# Mutating a nanobody against a putative pterin-4-alpha-carbinolamine dehydratase

The target is a putative pterin-4-alpha-carbinolamine dehydratase from an Elusimicrobiota bacterium.

Target sequence: MESAQKELSELADLEFTPYHPGSPIPQDEGLSIILDQLGGGWSIDAKRRLVKEFRFKDFREALAFADRVGEFAESVHHHPEITVGWGFAKVSVWTHAIDGLCESDFVFAAKVDALE

Starting nanobody, numbered sequentially along the chain: QVKLEESGGGSVQAGGSLRLSCAASGHTIGYNIVGWFRQVPGKEREGVARILAGSYLTWYADSVRDRFTISQDNAKNTVYLQMNSLKLEDTAIYYCTLRLSSGGGGREREYVWGQGTQVTVSS

Backbone model:
């Protein structure tokens, strides 16, 4: 049993749609439920950003991953902050219009997991 | 105990419309993925549409995109599938599903399935 198939959240199957102004914003209980469905090592930080650190062998692999995340972000017109260093890339995503999180941020995060 | 009850199936001529309902009891649909699958006897089930309840985030199979619309009424704890421009190939048993979060990590999940409702499209 040397291979481990990565199991992706079913949130990754949903179509990404940007936040619709005026839509209800999930409260903390709702965010916790969606975070549980996302899983995969994502967390919500003190600024209400959805964050995850991805690990790699070296800087080249981390930068290549960040490039794939950037291409995806452009395709859906939703842009995270990405920090790249030797052996890691941190992704931080949120919805600027509400300075916080809505459901689409979790779909974004789930699709980022599929790029690893 | 969580239950899903589908309704709204029936017979319709090609080009017609039907609206399926899925009423959930024993658990809220909010912030869970609710979906529709269909099965033609002798074939594998296939996904039709999904929604993250409480949001506008959806998915549709290519074969039904632009003809079917998934929607919800959270006050009634109910999800709908509006099926327009029905084709003979849409004939199937339609099942509603609710994905329950297992907690503590989100990757091990249980699905609740409804009993199914028959949709028959004739020429």

All structures and binding effects described here are computed predictions, not measurements.

## 1. Leu57Gln and Arg107Lys

The predicted effect of Leu57Gln in CDR2 with Arg107Lys in CDR3 is neutral, so the starting nanobody remains the parent sequence. Leu57 rests against target Thr17, Glu103 and Ser104. Glutamine gives up Glu103 but reaches target Leu14 and Val107 and hydrogen-bonds to the Thr17 backbone, perhaps an even trade. Neither residue at binder position 107 holds a lasting contact.

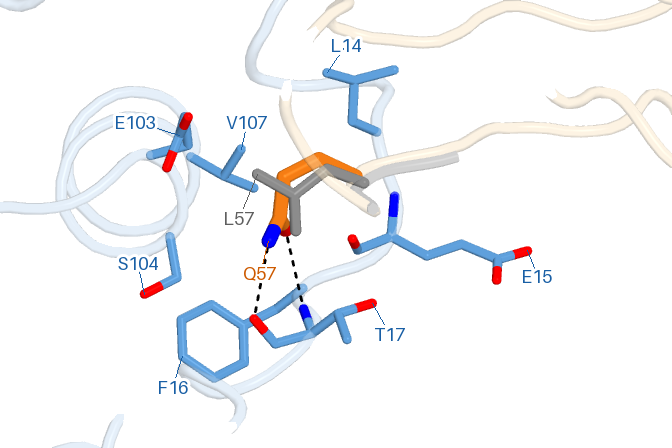
Leu57Gln near target Leu14, Thr17 and Ser104, with the old side chain gray, the new one orange and target residues blue. Each close-up shows one of several predicted models, with close polar atoms joined by dashes; some don't hold up in repeat predictions, and the text doesn't count them.

## 2. Tyr56Ser and Leu57Phe

Pairing Tyr56Ser with Leu57Phe in CDR2 has a negative predicted effect. Tyr56 lies against target Thr17 and His20 and hydrogen-bonds to the backbone of Pro18 and His20, all of which serine loses. Phe57 adds target Leu14, Phe16 and Val107 to leucine's contacts. Either mutation could be responsible, and neither is kept.

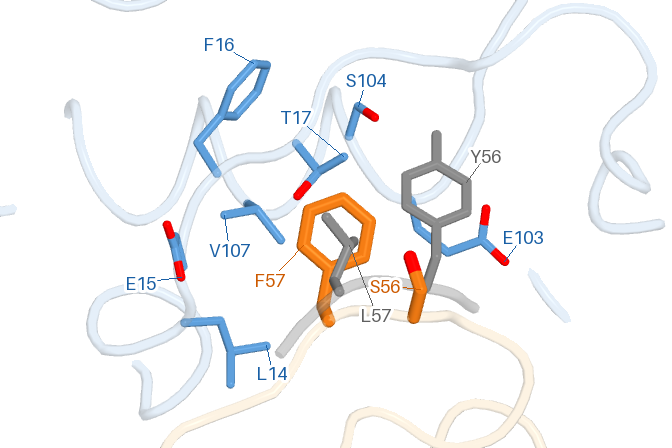
Leu57Phe and Tyr56Ser, with target Leu14 to Thr17, Glu103, Ser104 and Val107.

## 3. Asn32Ile and Tyr111Lys

With Asn32Ile in CDR1 and Tyr111Lys in CDR3, the predicted effect is positive, and this mutant becomes the parent sequence. Position 32 exchanges a hydrogen bond to target Gln37 for packing against it. Lys111 replaces tyrosine's hydrogen bond and packing at target Glu10 with a salt bridge. Binder Arg50, already paired with target Asp13, now bridges to Glu10 too. Better charge pairing may help, though the mutations share the credit.

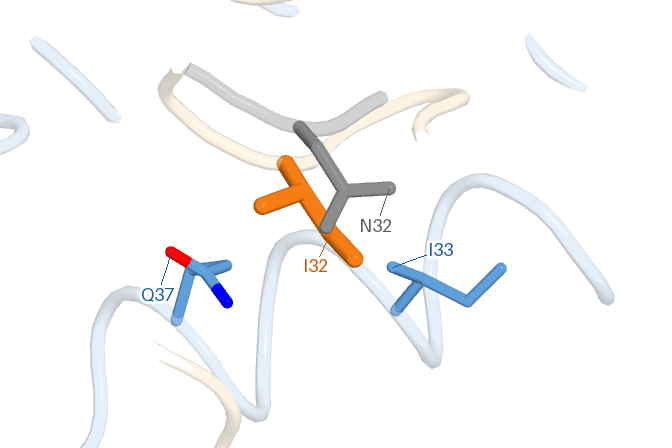
Asn32Ile beside target Ile33 and Gln37.

## 4. Ser55Tyr and Lys111Arg

Ser55Tyr and Lys111Arg together give a negative predicted effect and are dropped. The small Ser55 in CDR2 sits against target Glu103, whereas tyrosine finds no stable partner. Arg111 preserves the salt bridge to target Glu10. The nanobody also shifts on the target, possibly because a ring does not fit where serine did.

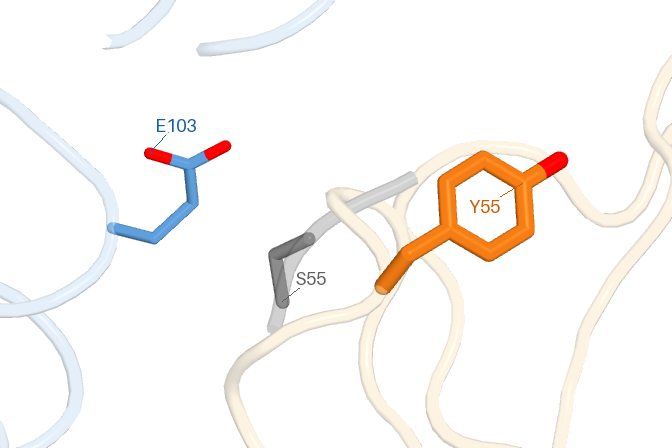
Ser55Tyr with target Glu103.

## 5. Arg50Thr, Leu57Lys and Leu100Phe

The predicted effect is negative for Arg50Thr, Leu57Lys and Leu100Phe combined. In CDR2, Thr50 touches target Leu14 but cannot replace arginine's salt bridges to Glu10 and Asp13. Lys57 gains hydrogen bonds to target Thr17 and Ser104, while position 100 in CDR3 only grazes target Gln37 either way. The lost charge pairs plausibly outweigh the new bonds.

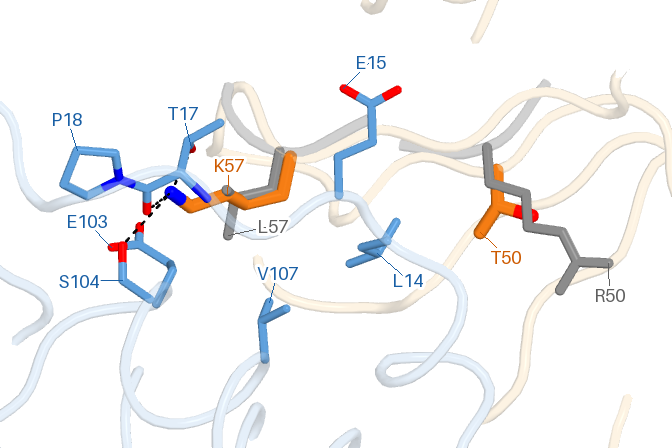
Leu57Lys and Arg50Thr, with target residues including Leu14, Thr17 and Ser104.

## 6. Ile32Asn and Ile33Phe

Making Ile32Asn and Ile33Phe in CDR1 has a strongly negative predicted effect. Asn32 recovers its hydrogen bond to target Gln37. Binder Ile33 packs against target Glu10, Leu11 and Leu14, and phenylalanine keeps these while adding Gln37. Binder Lys111, however, loses its salt bridge to Glu10. The larger ring may disturb its neighbors, although the reversion at 32 could contribute.

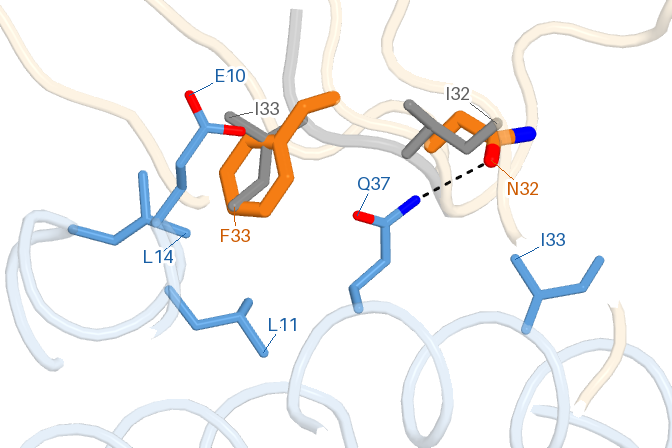
Ile33Phe and Ile32Asn among target Glu10, Leu11, Leu14, Ile33 and Gln37.

## 7. Arg50Gln and Gly54Leu

For Arg50Gln with Gly54Leu, the predicted effect is negative. Glutamine is polar but uncharged, and it merely brushes target Glu10, Asp13 and Leu14 where arginine made salt bridges. Leu54 in CDR2 offers little in return, skimming target Pro24 as well as the Glu103 that glycine hardly reached. This again suggests that position 50 needs its charge.

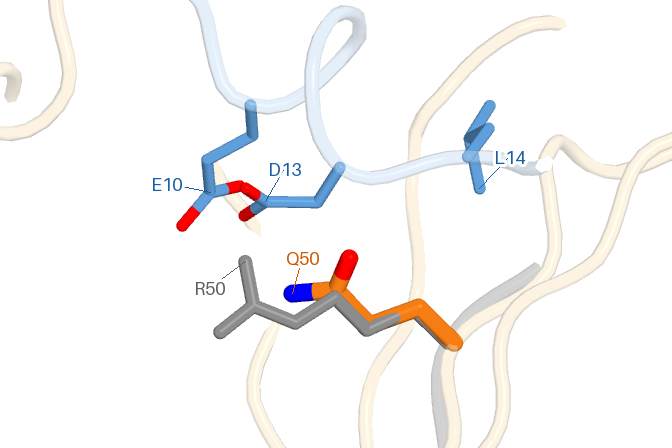
Arg50Gln facing target Glu10, Asp13 and Leu14.

## 8. Ser55Asp, Leu57Gln and Ser101Val

The mutant carrying Ser55Asp, Leu57Gln and Ser101Val shows a strongly negative predicted effect. In the parent sequence, Ser55 and Leu57 both touch target Glu103, and Ser101 in CDR3 touches target Asp36. The mutant has no reliably modelled placement, so its contacts are unknown. Gln57 was tolerated earlier, which casts suspicion on the other mutations: Asp55 could repel Glu103.

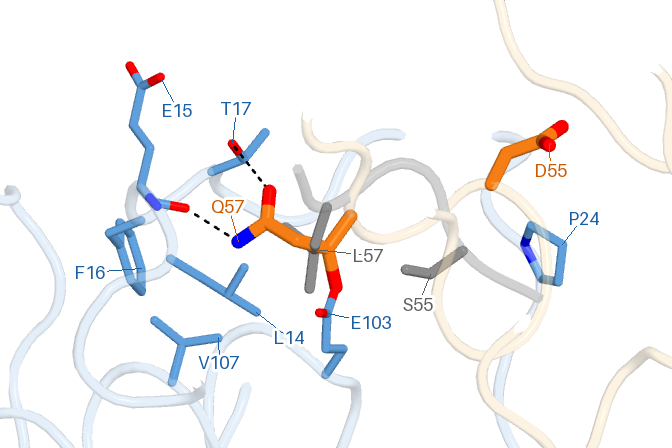
Leu57Gln and Ser55Asp, with target residues including Thr17, Pro24 and Glu103.

## 9. Gly30Gln, Leu57Thr and Leu100Phe

Gly30Gln, Leu57Thr and Leu100Phe have a negative predicted effect. Position 30 in CDR1 remains at the fringe of target Ile33, and Phe100 loses leucine's faint contact with target Gln37. The shorter Thr57 trades target Thr17 and Glu103 for Leu14. Binder Arg50 also lets go of target Glu10, and binder Ser101 of target Asp36, suggesting a generally looser fit.

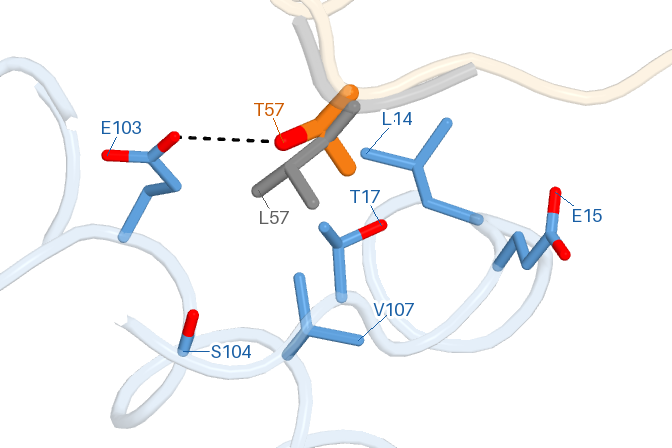
Leu57Thr near target Leu14, Thr17 and Glu103.

## 10. Tyr56Ser, Ser101Pro and Ser102Ala

Combining Tyr56Ser, Ser101Pro and Ser102Ala yields a positive predicted effect, and all three enter the parent sequence. Tyr56 by now only skims target His20 and Ser23, so serine has little to lose. Pro101 keeps the packing on target Asp36, and Ala102 gains a backbone hydrogen bond to it where serine had no lasting contact. Proline restricts the backbone and may hold CDR3 in a suitable shape.

Binder Tyr31 also gains a backbone hydrogen bond to target Gln37, while binder Arg99 loses one and Arg50 releases target Glu10.

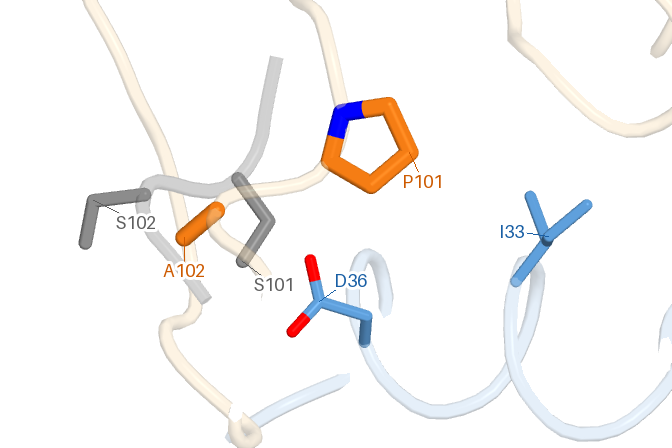
Ser101Pro and Ser102Ala beside target Ile33 and Asp36.

## 11. Leu57Ser and Ala102Tyr

The predicted effect of Leu57Ser with Ala102Tyr is negative. Ser57 touches target Leu14 instead of Glu103. Tyr102 retains the backbone hydrogen bond to target Asp36 and adds packing there. Shrinking leucine to a small polar residue may cost more than the ring supplies, but the two effects cannot be separated.

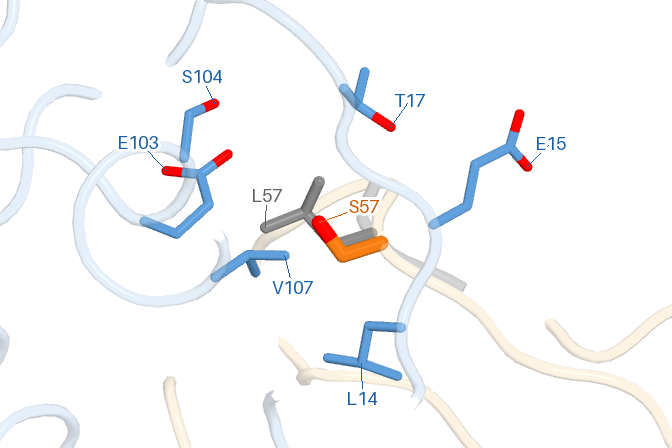
Leu57Ser near target Leu14, Glu103 and Val107.

## 12. Ile32Asn and Pro101Ser

Reverting through Ile32Asn and Pro101Ser produces a negative predicted effect. Asn32 hydrogen-bonds to target Gln37, which isoleucine now only grazes, and binder Arg99 regains its backbone bond there. Yet binder Tyr31 and Ile33 both lose theirs, and Ser101 scarcely reaches target Asp36, against which proline packed. Ile32 and Pro101 may therefore matter mainly by positioning their loops.

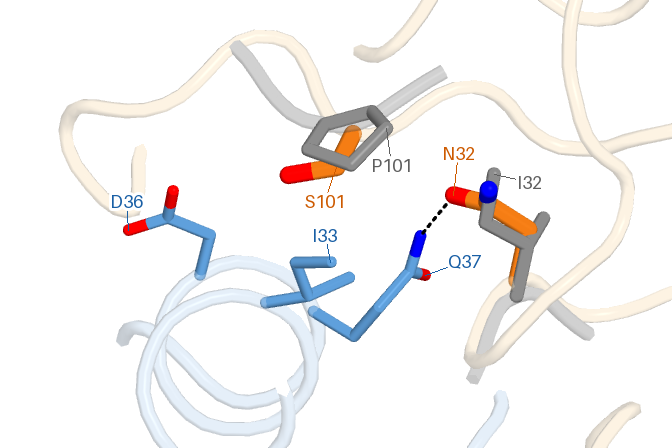
Pro101Ser and Ile32Asn with target Ile33, Asp36 and Gln37.

## 13. Arg50Val and Leu57Trp

Arg50Val with Leu57Trp is strongly negative in its predicted effect. Valine cannot make arginine's salt bridge to target Asp13, and tryptophan is far bulkier than the leucine resting on target Glu103. No trustworthy arrangement of the complex emerges, so lost charge and crowding are only candidate explanations.

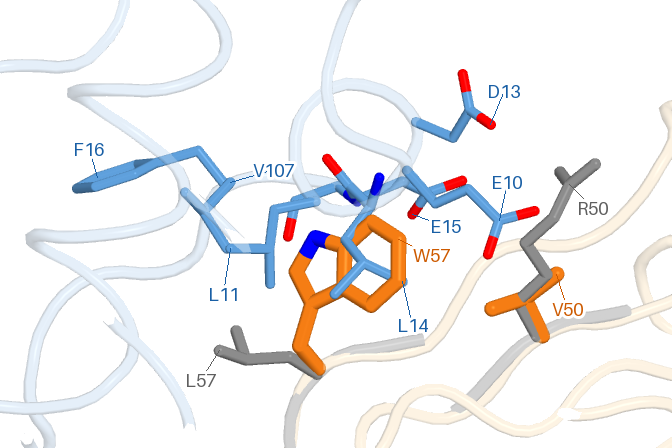
Leu57Trp and Arg50Val laid onto the parent sequence's pose, with target residues including Glu10, Asp13 and Leu14.

## 14. Ile32Tyr, Leu57Tyr and Lys111Asp

A strongly negative predicted effect follows from Ile32Tyr, Leu57Tyr and Lys111Asp. Tyr32 packs against target Ile33, and Tyr57 spreads across target Leu14, Phe16, Thr17, Glu103, Ser104 and Val107, hydrogen-bonding to Thr17. Asp111 loses the salt bridge to target Glu10. Meanwhile binder Pro101 and Ala102 detach from target Asp36, and binder Ile33 loses its backbone bond to target Gln37. Extra contact around the rings seems to come at the expense of contacts elsewhere.

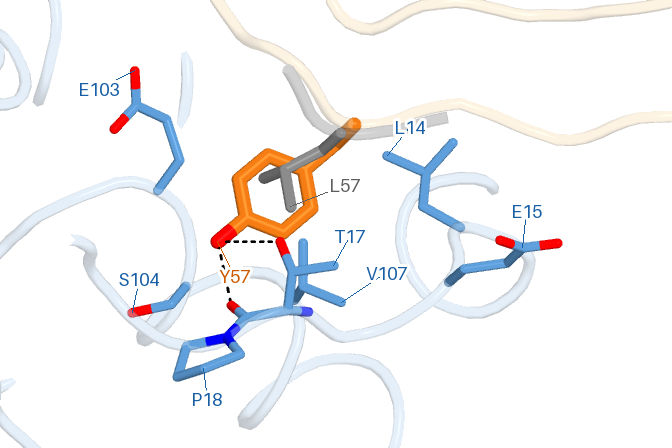
Leu57Tyr among target residues including Leu14, Thr17, Ser104 and Val107.

## 15. Tyr31Ile and Ala102Pro

The predicted effect is strongly negative for Tyr31Ile with Ala102Pro. In CDR1, Tyr31 covers target Pro26, Gly30, Ile33 and Ile34, a largely nonpolar patch of which isoleucine reaches only Gly30 and Ile34. Pro102, which has no backbone NH to donate, loses the hydrogen bond to target Asp36, and neighboring Pro101 loses its packing there. Both mutations plausibly hurt.

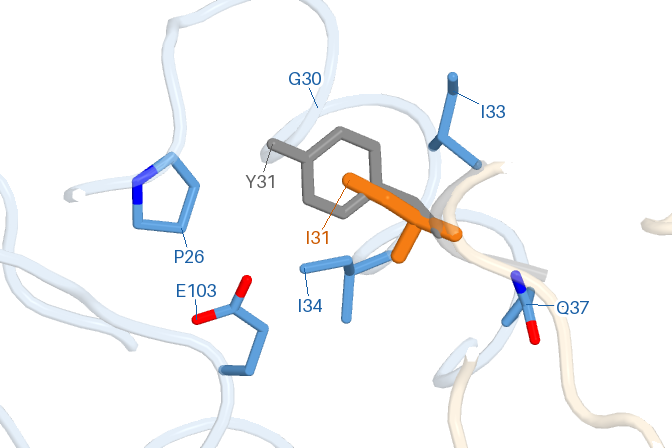
Tyr31Ile against target Pro26, Gly30, Ile33 and Ile34.

## 16. Gly54Arg and Leu57Glu

Introducing Gly54Arg and Leu57Glu has a negative predicted effect. Arg54 only brushes target Pro24 and Glu103, forming no salt bridge. Glu57 leaves Glu103 for target Ser104 and Val107, as might be expected if the like charges repel.

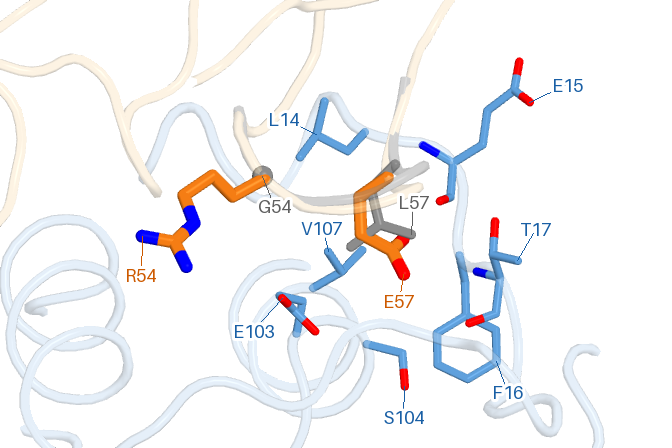
Leu57Glu and Gly54Arg, with target residues including Glu103, Ser104 and Val107.

## 17. Gly30Leu and Lys111Asp

For Gly30Leu with Lys111Asp, the predicted effect is positive, making this mutant the parent sequence. Leu30, like glycine, hardly reaches target Ile33. Asp111 gives up the salt bridge to target Glu10, but binder Arg109 takes it over and also packs against target Gln37, while binder Leu57 gains target Val107.

The benefit thus appears indirect, perhaps a rearrangement of CDR3. Asp111 was also present in mutant 14, so it does not ensure a gain by itself.

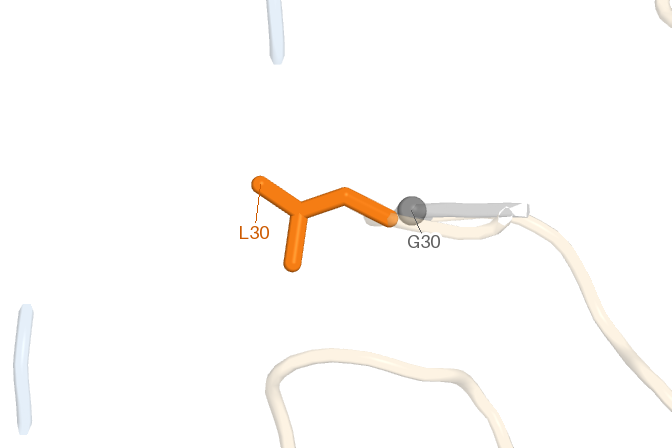
Gly30Leu, with no target residue close enough to be drawn.

## 18. Thr58Val and Ala102Ser

Thr58Val and Ala102Ser have a neutral predicted effect and are not carried forward. Position 58 in CDR2 bonds to target Glu15 backbone to backbone, which valine does just as threonine did. Ser102 keeps the backbone hydrogen bond to target Asp36 and adds another, without evident benefit. The main chain seems to do the work at both positions.

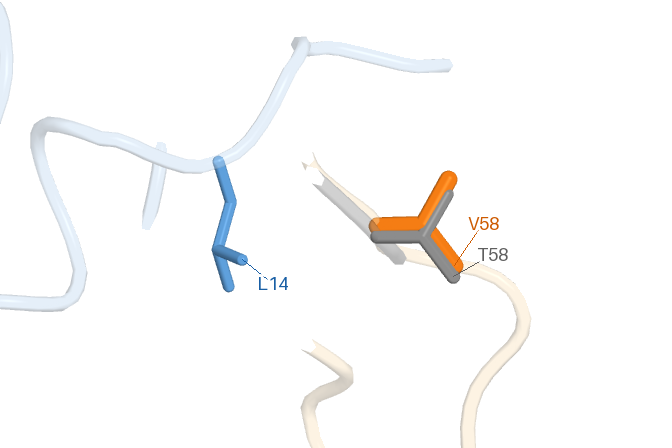
Thr58Val beside target Leu14.

## 19. Gly54Ala and Ser55Phe

With Gly54Ala and Ser55Phe, the predicted effect is strongly negative. In the parent sequence, Gly54 grazes target Glu103 and Ser55 packs against it, but the mutant cannot be placed with confidence. As with earlier enlargements here, this part of CDR2 may lack room or need glycine's flexibility.

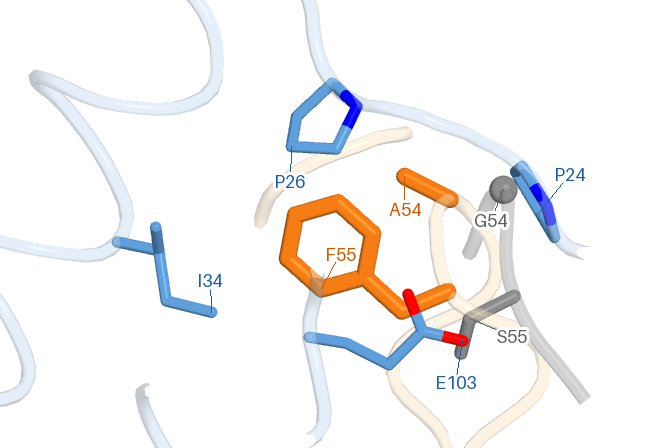
Ser55Phe and Gly54Ala near target Pro24, Pro26, Ile34 and Glu103.

## What the predictions favor for this target

Mutant 17 is the best design, with a confidently modelled interface and a strongly positive predicted effect relative to the start. It carries Gly30Leu, Asn32Ile, Tyr56Ser, Ser101Pro, Ser102Ala and Tyr111Asp.

Final sequence: QVKLEESGGGSVQAGGSLRLSCAASGHTILYIIVGWFRQVPGKEREGVARILAGSSLTWYADSVRDRFTISQDNAKNTVYLQMNSLKLEDTAIYYCTLRLPAGGGGREREDVWGQGTQVTVSS

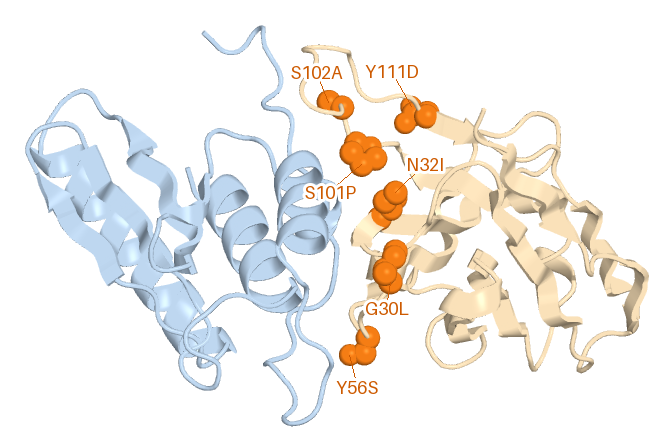
The final complex, with the target pale blue, the binder pale orange and side chains that differ from the start as orange spheres.

The predictions favor positive charges facing target Asp13 and Glu10, supplied here by binder Arg50 and Arg109. They favor a broad aromatic at binder position 31 over target Pro26, Gly30, Ile33 and Ile34. Binder Ile33, Leu52 and Trp59 provide hydrophobic cover for target Leu11 and Leu14. At binder position 57, leucine suits target Thr17, Glu103 and Val107, and glutamine appears tolerable in at least one setting.

Backbone hydrogen bonds complete the interface, from binder Tyr31 and Ile33 to target Gln37, binder Thr58 to target Glu15, and binder Ala102 to target Asp36. Binder Ile32 and Pro101 appear to support this geometry, and alanine or serine serves at 102.

Because mutations were always combined, individual preferences remain inferences. The predictions argue against removing Arg50, enlarging binder positions 54 and 55, placing acids near target Glu103, putting rings at 33 or 57, shrinking Tyr31, and using proline at 102. Extra contacts at one position are no sign of progress when established ones are lost.